# Reshaping a Nanobody Against a Biotin Carrier Protein

## The surface being covered

The target is the bacterial biotin carboxyl carrier protein of acetyl-CoA carboxylase, or a domain of it. The binder, a nanobody, covers a patch where strands meet loops. The strands supply Gly34, Asp36, Arg90, Ala91, Val92 and Val108. The loops supply Gln26, Gly30 to Gly33, Leu93 to Thr95, and Glu101 to Pro105. The patch therefore mixes a greasy area around Leu93, Pro105 and Val108 with charges at Asp36 and Arg90 and a stretch of exposed backbone from Gly30 to Gly34.

Every structure and binding effect described here is computed from predicted structures; none is measured.

Target sequence: MGQTAAGAAPPDTTGVSAPGGPAPMQQAAGTNGGFDVLAPMVGTFYAAPSPGAPPFVAVGQRVAEGDVLCILEAMKLMNEVASEVSGVIRAVLVTDGSAVEYGQPLFVIDLNSA

Starting nanobody sequence: DVQLQESGGGLVQAGGSLRLSCAASGSTNRFIYMGWWRQAPGKEREFVARILDGVDIGLADSVKGRFTISIDSAENTLALQMNRLKPEDTAVYYCFANDGDPYWGQGTQVTVSS

The predicted pose of the binder on its target:
């Protein structure tokens, strides 16, 4: 019965060409300040810069924008994932050495404790 | 041994509604993070909605005002109410939960015809 919504533009991003700001996988802080860090690629999650080294971050640790949180390895390339916000690590959602899907949540950062 | 099973998908006309459910079994732990992702053909999986600690709700901008996420802790069931559906909402919808380890469901198809 309905007419097709002809010429429907992409979902209303009235934010209009958000300036090439970080593509944080389209998430925003949740209603209680949790900011999700989503995997920007498929790969293997490593919590530390090398075997045997301490993890980049742990729950309760304060991070600043730009701090490296983990490495995602794909096709023998190591890709650092850095925080785009300042806050406190509220959760680590992936086990070291595990495979992750594109868009899978890796961390939650609490913006309210920054 | 943790299993997530989605249900409620189907075919619906644009402007219509669907309610997805995700039942968890095989776990006695409380899930700290539960949510919905979706993947359209030829596209990467993308975040839709999540609840952190049962109270902190995050929604993708493209679904705000149309989708509502909730948990029934008595039934250990995650729900996604999808209203004013659009053809671009067509995708396989995946349940995700984390109790210290991540779990994905098998997915349920949602098709919105114009």

Residues are numbered sequentially along each chain, not by an antibody scheme. Each variant carries one change and is compared with the working design, the best version so far. Before reading each outcome, try to guess it.

## Tyr33Arg

After Tyr33Arg, the binder is predicted to show a large loss in affinity relative to the working design, which stays as it is. Binder Tyr33, in the first binding loop (CDR1), hydrogen-bonds to the target's Asp36 and rests against Asp36, Leu93, Pro105 and Val108. The model gives no reliable placement for the arginine. A likely reason is that a charged chain suits the greasy part of this pocket poorly, even with Asp36 nearby.

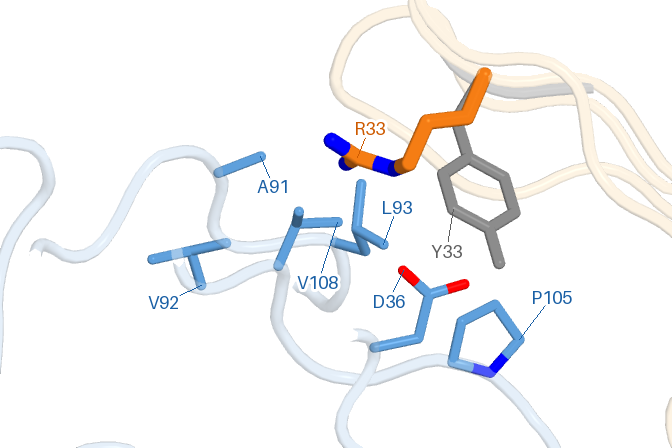
Close-up of Tyr33Arg laid onto the earlier design's pose, with the old side chain gray, the new one orange, and target residues Asp36, Ala91, Val92, Leu93, Pro105 and Val108 blue. Dashes in these pictures mark polar contacts in a single prediction; a bond that most other predictions lack is treated as absent in the text.

## Tyr33Phe

When Tyr33Phe is applied, predicted contact with the target should weaken greatly, so tyrosine stays. Phenylalanine keeps the ring and still touches the target's Leu93, Pro105 and Val108, but it has no hydroxyl, and the contacts with Asp36 disappear. Binder Asp56 also loses its packing on Gly30 and a hydrogen bond to the backbone of Thr31. The missing polar group probably matters, since the greasy contacts survive.

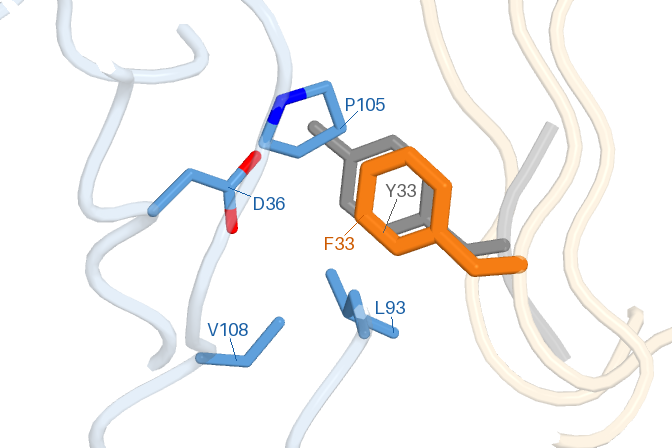
Close-up of Tyr33Phe beside target residues Asp36, Leu93, Pro105 and Val108.

## Arg50Ile

The computed binding call for Arg50Ile against the target is a large loss, and the change is dropped. Binder Arg50, in the second binding loop (CDR2), forms a salt bridge with the target's Asp36 and hydrogen-bonds to the backbone of Gly34. Isoleucine has neither charge nor polar groups to replace these, which plausibly explains the result. Its own placement is uncertain in the model.

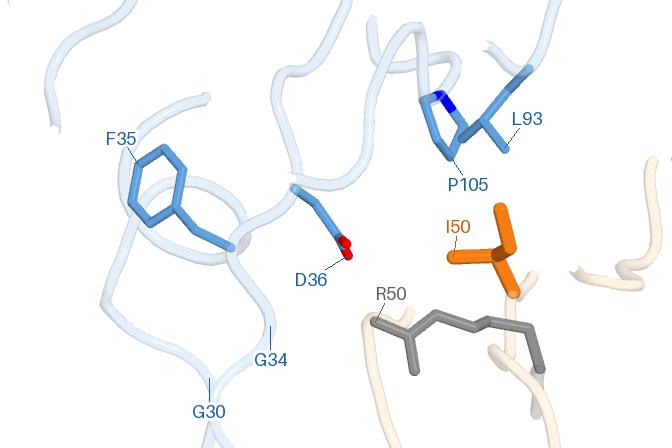
Close-up of Arg50Ile beside target residues Gly30, Gly34, Phe35, Asp36, Leu93 and Pro105.

## Tyr33Leu

The predicted effect of Tyr33Leu on binding, judged against the working design, is a large reduction; Tyr33 remains. Leucine is greasy, like much of the surface formed by the target's Leu93, Pro105 and Val108, but it has neither the aromatic ring nor the hydroxyl that reaches Asp36. That double loss is a reasonable explanation, though the model cannot settle where the leucine sits.

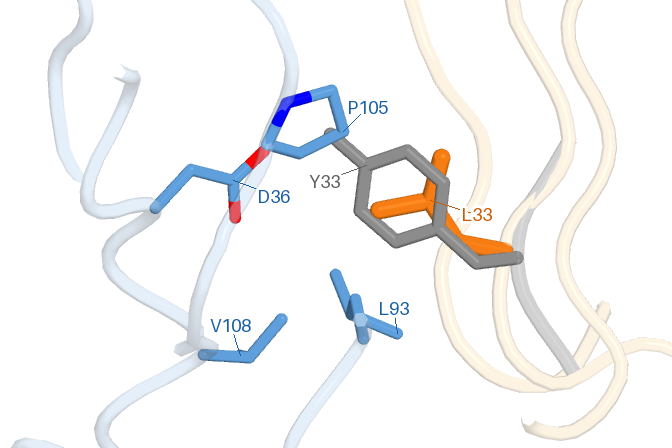
Close-up of Tyr33Leu laid onto the earlier design's pose, beside target residues Asp36, Leu93, Pro105 and Val108.

## Phe96Leu

Swap in Phe96Leu and the model expects a much weaker binder, so the change is not kept. Binder Phe96, in the third binding loop (CDR3), lies against the target's Gln104 and Pro105. Leucine is also hydrophobic but lacks the flat aromatic ring, and its position is not predicted with confidence. The loss of aromatic contact may be the cause.

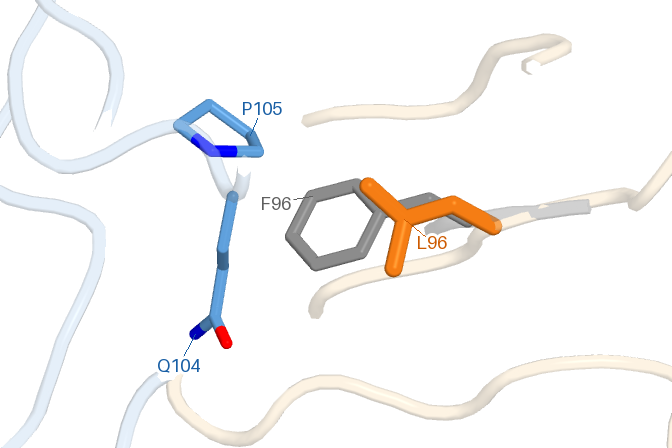
Close-up of Phe96Leu beside target residues Gln104 and Pro105.

## Phe96Ser

My guess, following the prediction, is that Phe96Ser weakens binding, and the working design again stands. Small, polar serine keeps no lasting contact with the target's Gln104 or Pro105. Elsewhere, the backbone of binder Phe47 gains a hydrogen bond to Gln26, while Asp56 loses one to the backbone of Gly33. Lost ring contact fits this result and the leucine one, but it does not explain why leucine is predicted to do even worse than serine.

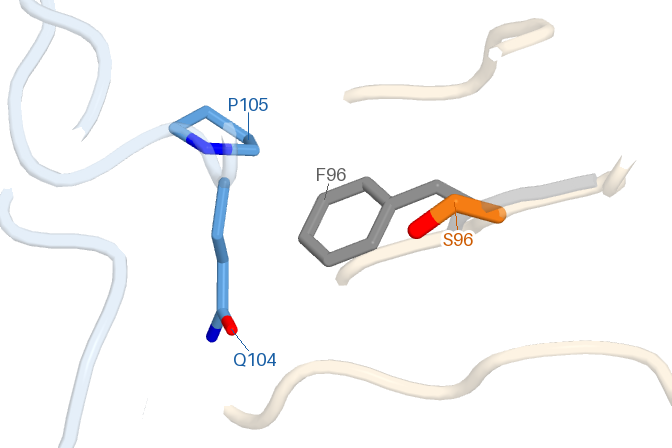
Close-up of Phe96Ser beside target residues Gln104 and Pro105.

## Pro102Ala

After Pro102Ala, the binder is predicted to show a gain in affinity over the working design, and the change is carried forward. Binder Pro102 sits near the end of CDR3, only grazing the target's Leu93 and Gln104. Alanine touches them just as lightly. The contacts therefore do not explain the gain. Alanine does free the backbone from proline's ring, but whether that matters here is unknown.

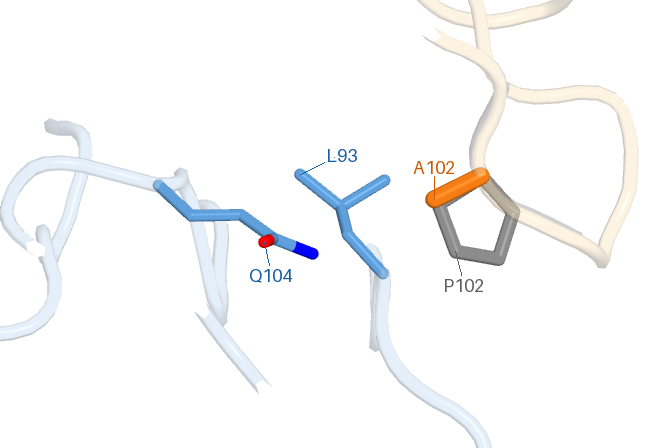
Close-up of Pro102Ala beside target residues Leu93 and Gln104.

## Arg50His

When Arg50His is applied to the updated design, predicted contact with the target should weaken greatly, so arginine stays. Arg50 still holds the target's Asp36 through a salt bridge and the backbone of Gly34 through a hydrogen bond. Histidine is shorter and often uncharged at neutral pH, which makes it a doubtful stand-in. The model does not place it reliably.

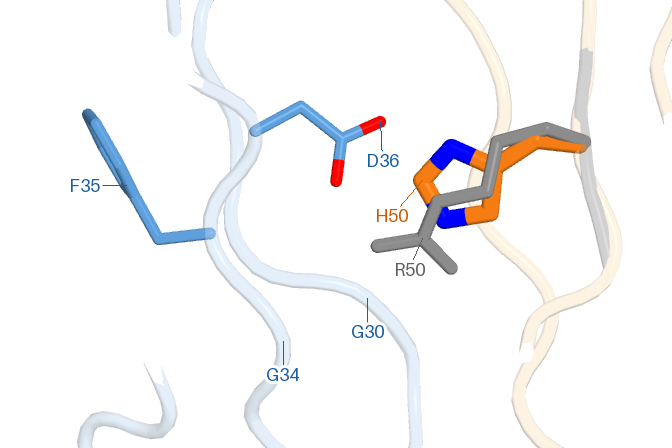
Close-up of Arg50His laid onto the earlier design's pose, beside target residues Gly30, Gly34, Phe35 and Asp36.

## Tyr33Arg, with Ala102 in place

The computed binding call for Tyr33Arg against the target, now tested alongside Ala102, is a large loss, and the change is rejected. The tyrosine's contacts with the target's Asp36, Leu93, Pro105 and Val108 are the same as before, and the arginine still has no dependable position. The new background does not rescue it, which is consistent with a poor fit between its charge and the greasy surroundings.

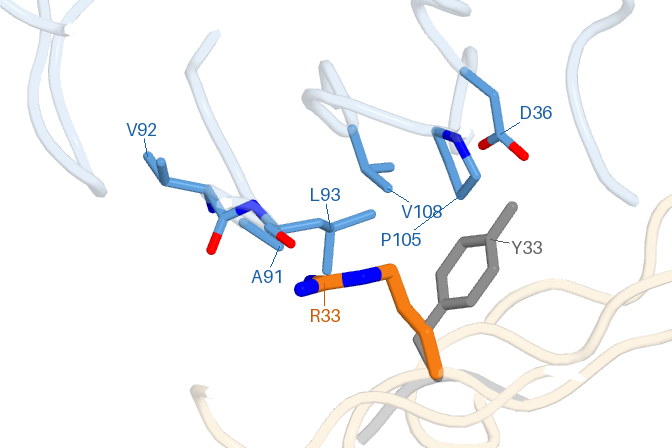
Close-up of Tyr33Arg laid onto the earlier design's pose, beside target residues Asp36, Ala91, Val92, Leu93, Pro105 and Val108.

## Ile57Ser

The predicted effect of Ile57Ser on binding, judged against the working design, is a reduction, so isoleucine is retained. Binder Ile57, in CDR2, uses its backbone to hydrogen-bond with the target's Thr31. With serine those bonds vanish, leaving faint contact with Gly30 and Thr31. Neighboring Asp56 also loses its bonds to the backbones of Gly33 and Gly34. The side chain may matter mainly by helping the loop hold its position.

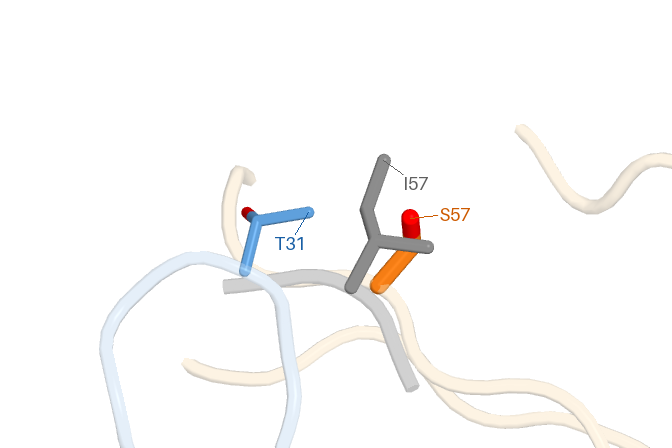
Close-up of Ile57Ser beside target residue Thr31.

## Ile57Arg

Swap in Ile57Arg and the binder ends up, by prediction, a weaker one; the working design is unchanged. The backbone bonds to the target's Thr31 are lost again. Binder Arg50 gives up its hydrogen bond to the backbone of Gly34, and Asp56 loses its packing on Gly30 and its bond to the backbone of Thr31. Like serine, arginine is polar, so this spot seems to prefer a greasy residue.

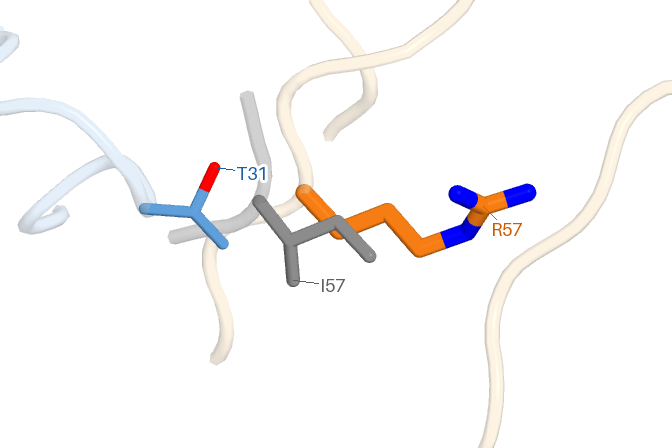
Close-up of Ile57Arg beside target residue Thr31.

## Asp56Ser

My guess, again following the prediction, is that Asp56Ser weakens binding, so aspartate stays. Binder Asp56, in CDR2, forms a salt bridge with the target's Arg90, packs on Gly30 and Asn32, and hydrogen-bonds to the backbone from Thr31 to Gly34. Serine keeps no steady contact, and the whole pose shifts. Arg50's bond to Gly34 and Ile57's backbone pairing with Thr31 go too. Serine's smaller size and lack of charge probably contribute.

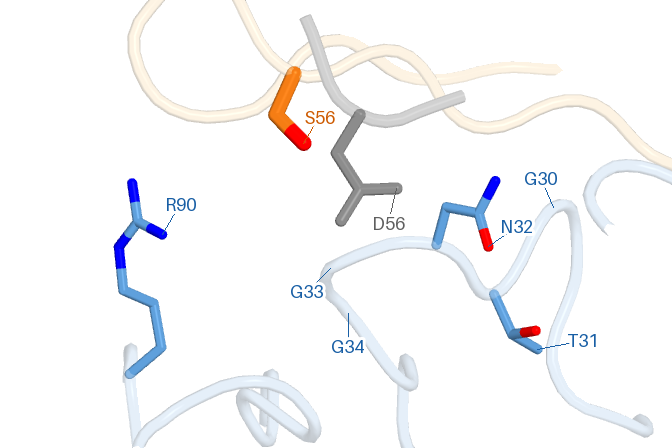
Close-up of Asp56Ser beside target residues Gly30, Thr31, Asn32, Gly33, Gly34 and Arg90.

## Leu52Phe

After Leu52Phe, the binder is predicted to show a gain in affinity over the working design, which now adopts the change. Binder Leu52, in CDR2, packs on the target's Arg90 and Val108; phenylalanine covers both and adds Ala91. The backbone of Val55 gains a hydrogen bond to Thr31, but Asp56 loses its salt bridge with Arg90 and its bond to the backbone of Gly33. The larger hydrophobic surface may outweigh those losses.

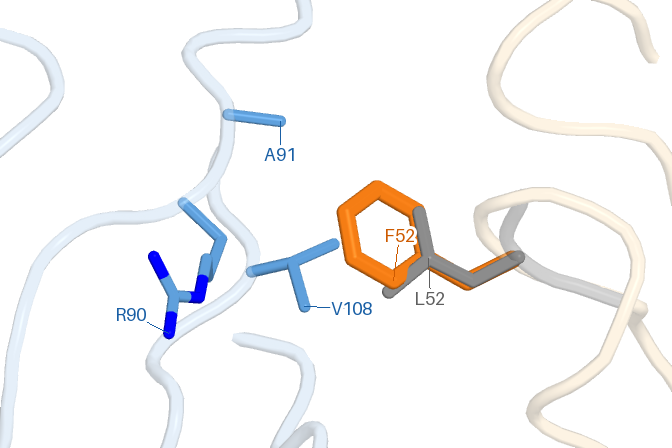
Close-up of Leu52Phe beside target residues Arg90, Ala91 and Val108.

## Arg50Lys

When Arg50Lys is applied, predicted contact with the target should weaken greatly, and arginine remains. Lysine keeps the positive charge, the salt bridge with the target's Asp36 and some packing there. What disappears is the hydrogen bond to the backbone of Gly34, along with Val55's bond to Thr31. Charge alone therefore seems insufficient: arginine's extra hydrogen-bonding capacity probably matters.

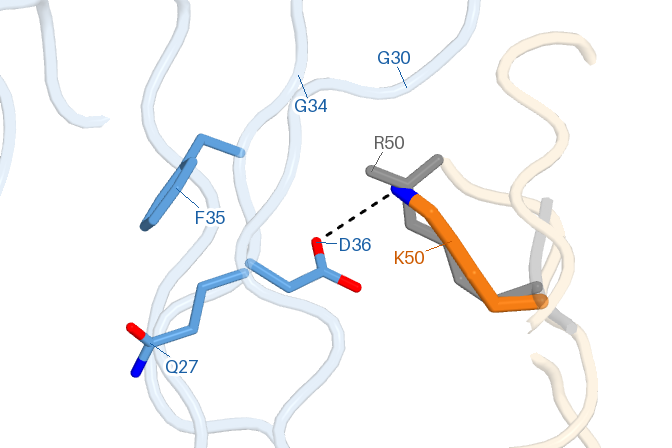
Close-up of Arg50Lys beside target residues Gln27, Gly30, Gly34, Phe35 and Asp36.

## Gly58Asp

The computed binding call for Gly58Asp against the target is no clear change, so the working design keeps glycine. Binder Gly58, at the edge of CDR2, barely meets the target's Gly30. Aspartate packs on Gly30 but brings its negative charge close to Asp36, and the pose shifts. The new contact and the like-charge repulsion may roughly cancel.

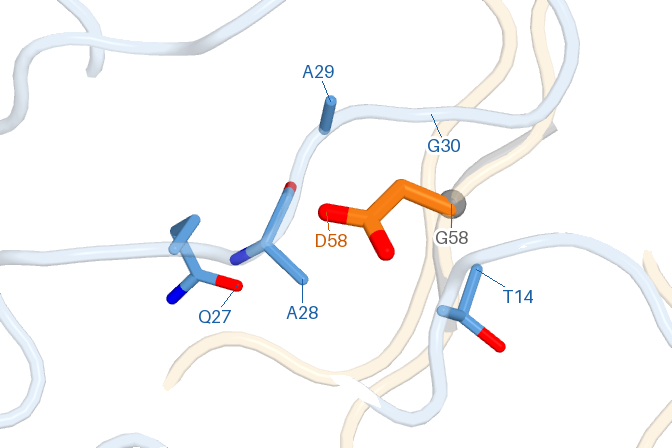
Close-up of Gly58Asp, with the old binder laid onto the new pose, beside target residues Thr14, Gln27, Ala28, Ala29 and Gly30.

## Asn98Ser

The predicted effect of Asn98Ser on binding, judged against the working design, is an improvement, and serine is adopted. Binder Asn98, in CDR3, packs on the target's Leu93 and hydrogen-bonds to its backbone. Serine does both as well. The visible difference is nearby, where Gly100 gains a backbone-to-backbone hydrogen bond with Thr95. The smaller side chain may let the loop settle closer, though the contacts do not prove it.

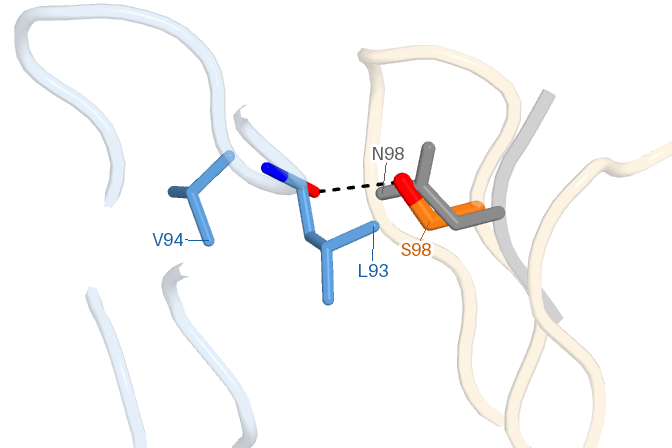
Close-up of Asn98Ser beside target residues Leu93 and Val94.

## The design that emerges

The overall best is the Asn98Ser variant, which combines Pro102Ala + Leu52Phe + Asn98Ser. It is predicted to bind far better than the starting nanobody, and its interface is modelled with confidence. Whether it binds in reality is unknown.

Final nanobody sequence: DVQLQESGGGLVQAGGSLRLSCAASGSTNRFIYMGWWRQAPGKEREFVARIFDGVDIGLADSVKGRFTISIDSAENTLALQMNRLKPEDTAVYYCFASDGDAYWGQGTQVTVSS

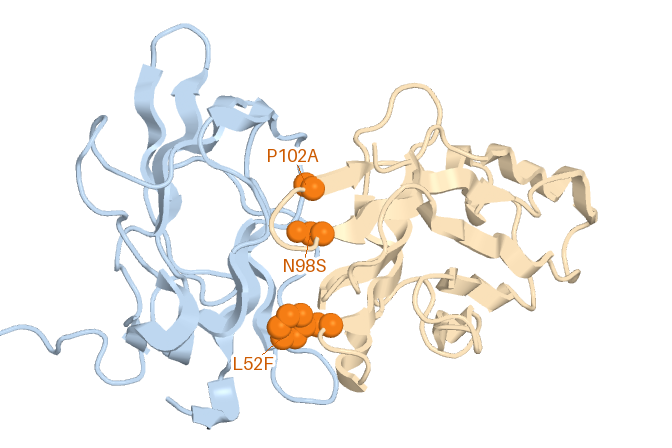
The whole final complex, with the target pale blue, the binder pale orange, and the side chains that differ from the start shown as orange spheres.

## What this target wants from a binder

The predictions favor a tyrosine at binder position 33, where one side chain must both cover the target's greasy Leu93, Pro105 and Val108 and hydrogen-bond to Asp36. Phenylalanine, leucine and arginine each fall well short.

At position 50 they favor arginine, which pairs with Asp36 and also reaches the backbone of Gly34. Isoleucine and histidine fare badly, and so does lysine despite its retained charge. Aspartate at 56 suits the exposed backbone from Thr31 to Gly34, while isoleucine at 57 accompanies backbone pairing with Thr31; the polar replacements tried at these two positions are best avoided.

Aromatic rings are favored at 96, against Gln104 and Pro105, and at 52, across Arg90, Ala91 and Val108. Serine at 98 and alanine at 102 also look favorable, but their direct contacts barely change, so the reasons stay open. Position 58 appears tolerant, though an added negative charge near Asp36 brings no clear benefit.

The broad lesson is to match grease with aromatic surface, answer Asp36 with groups that also hydrogen-bond, and protect the CDR2 contacts along the target's exposed backbone.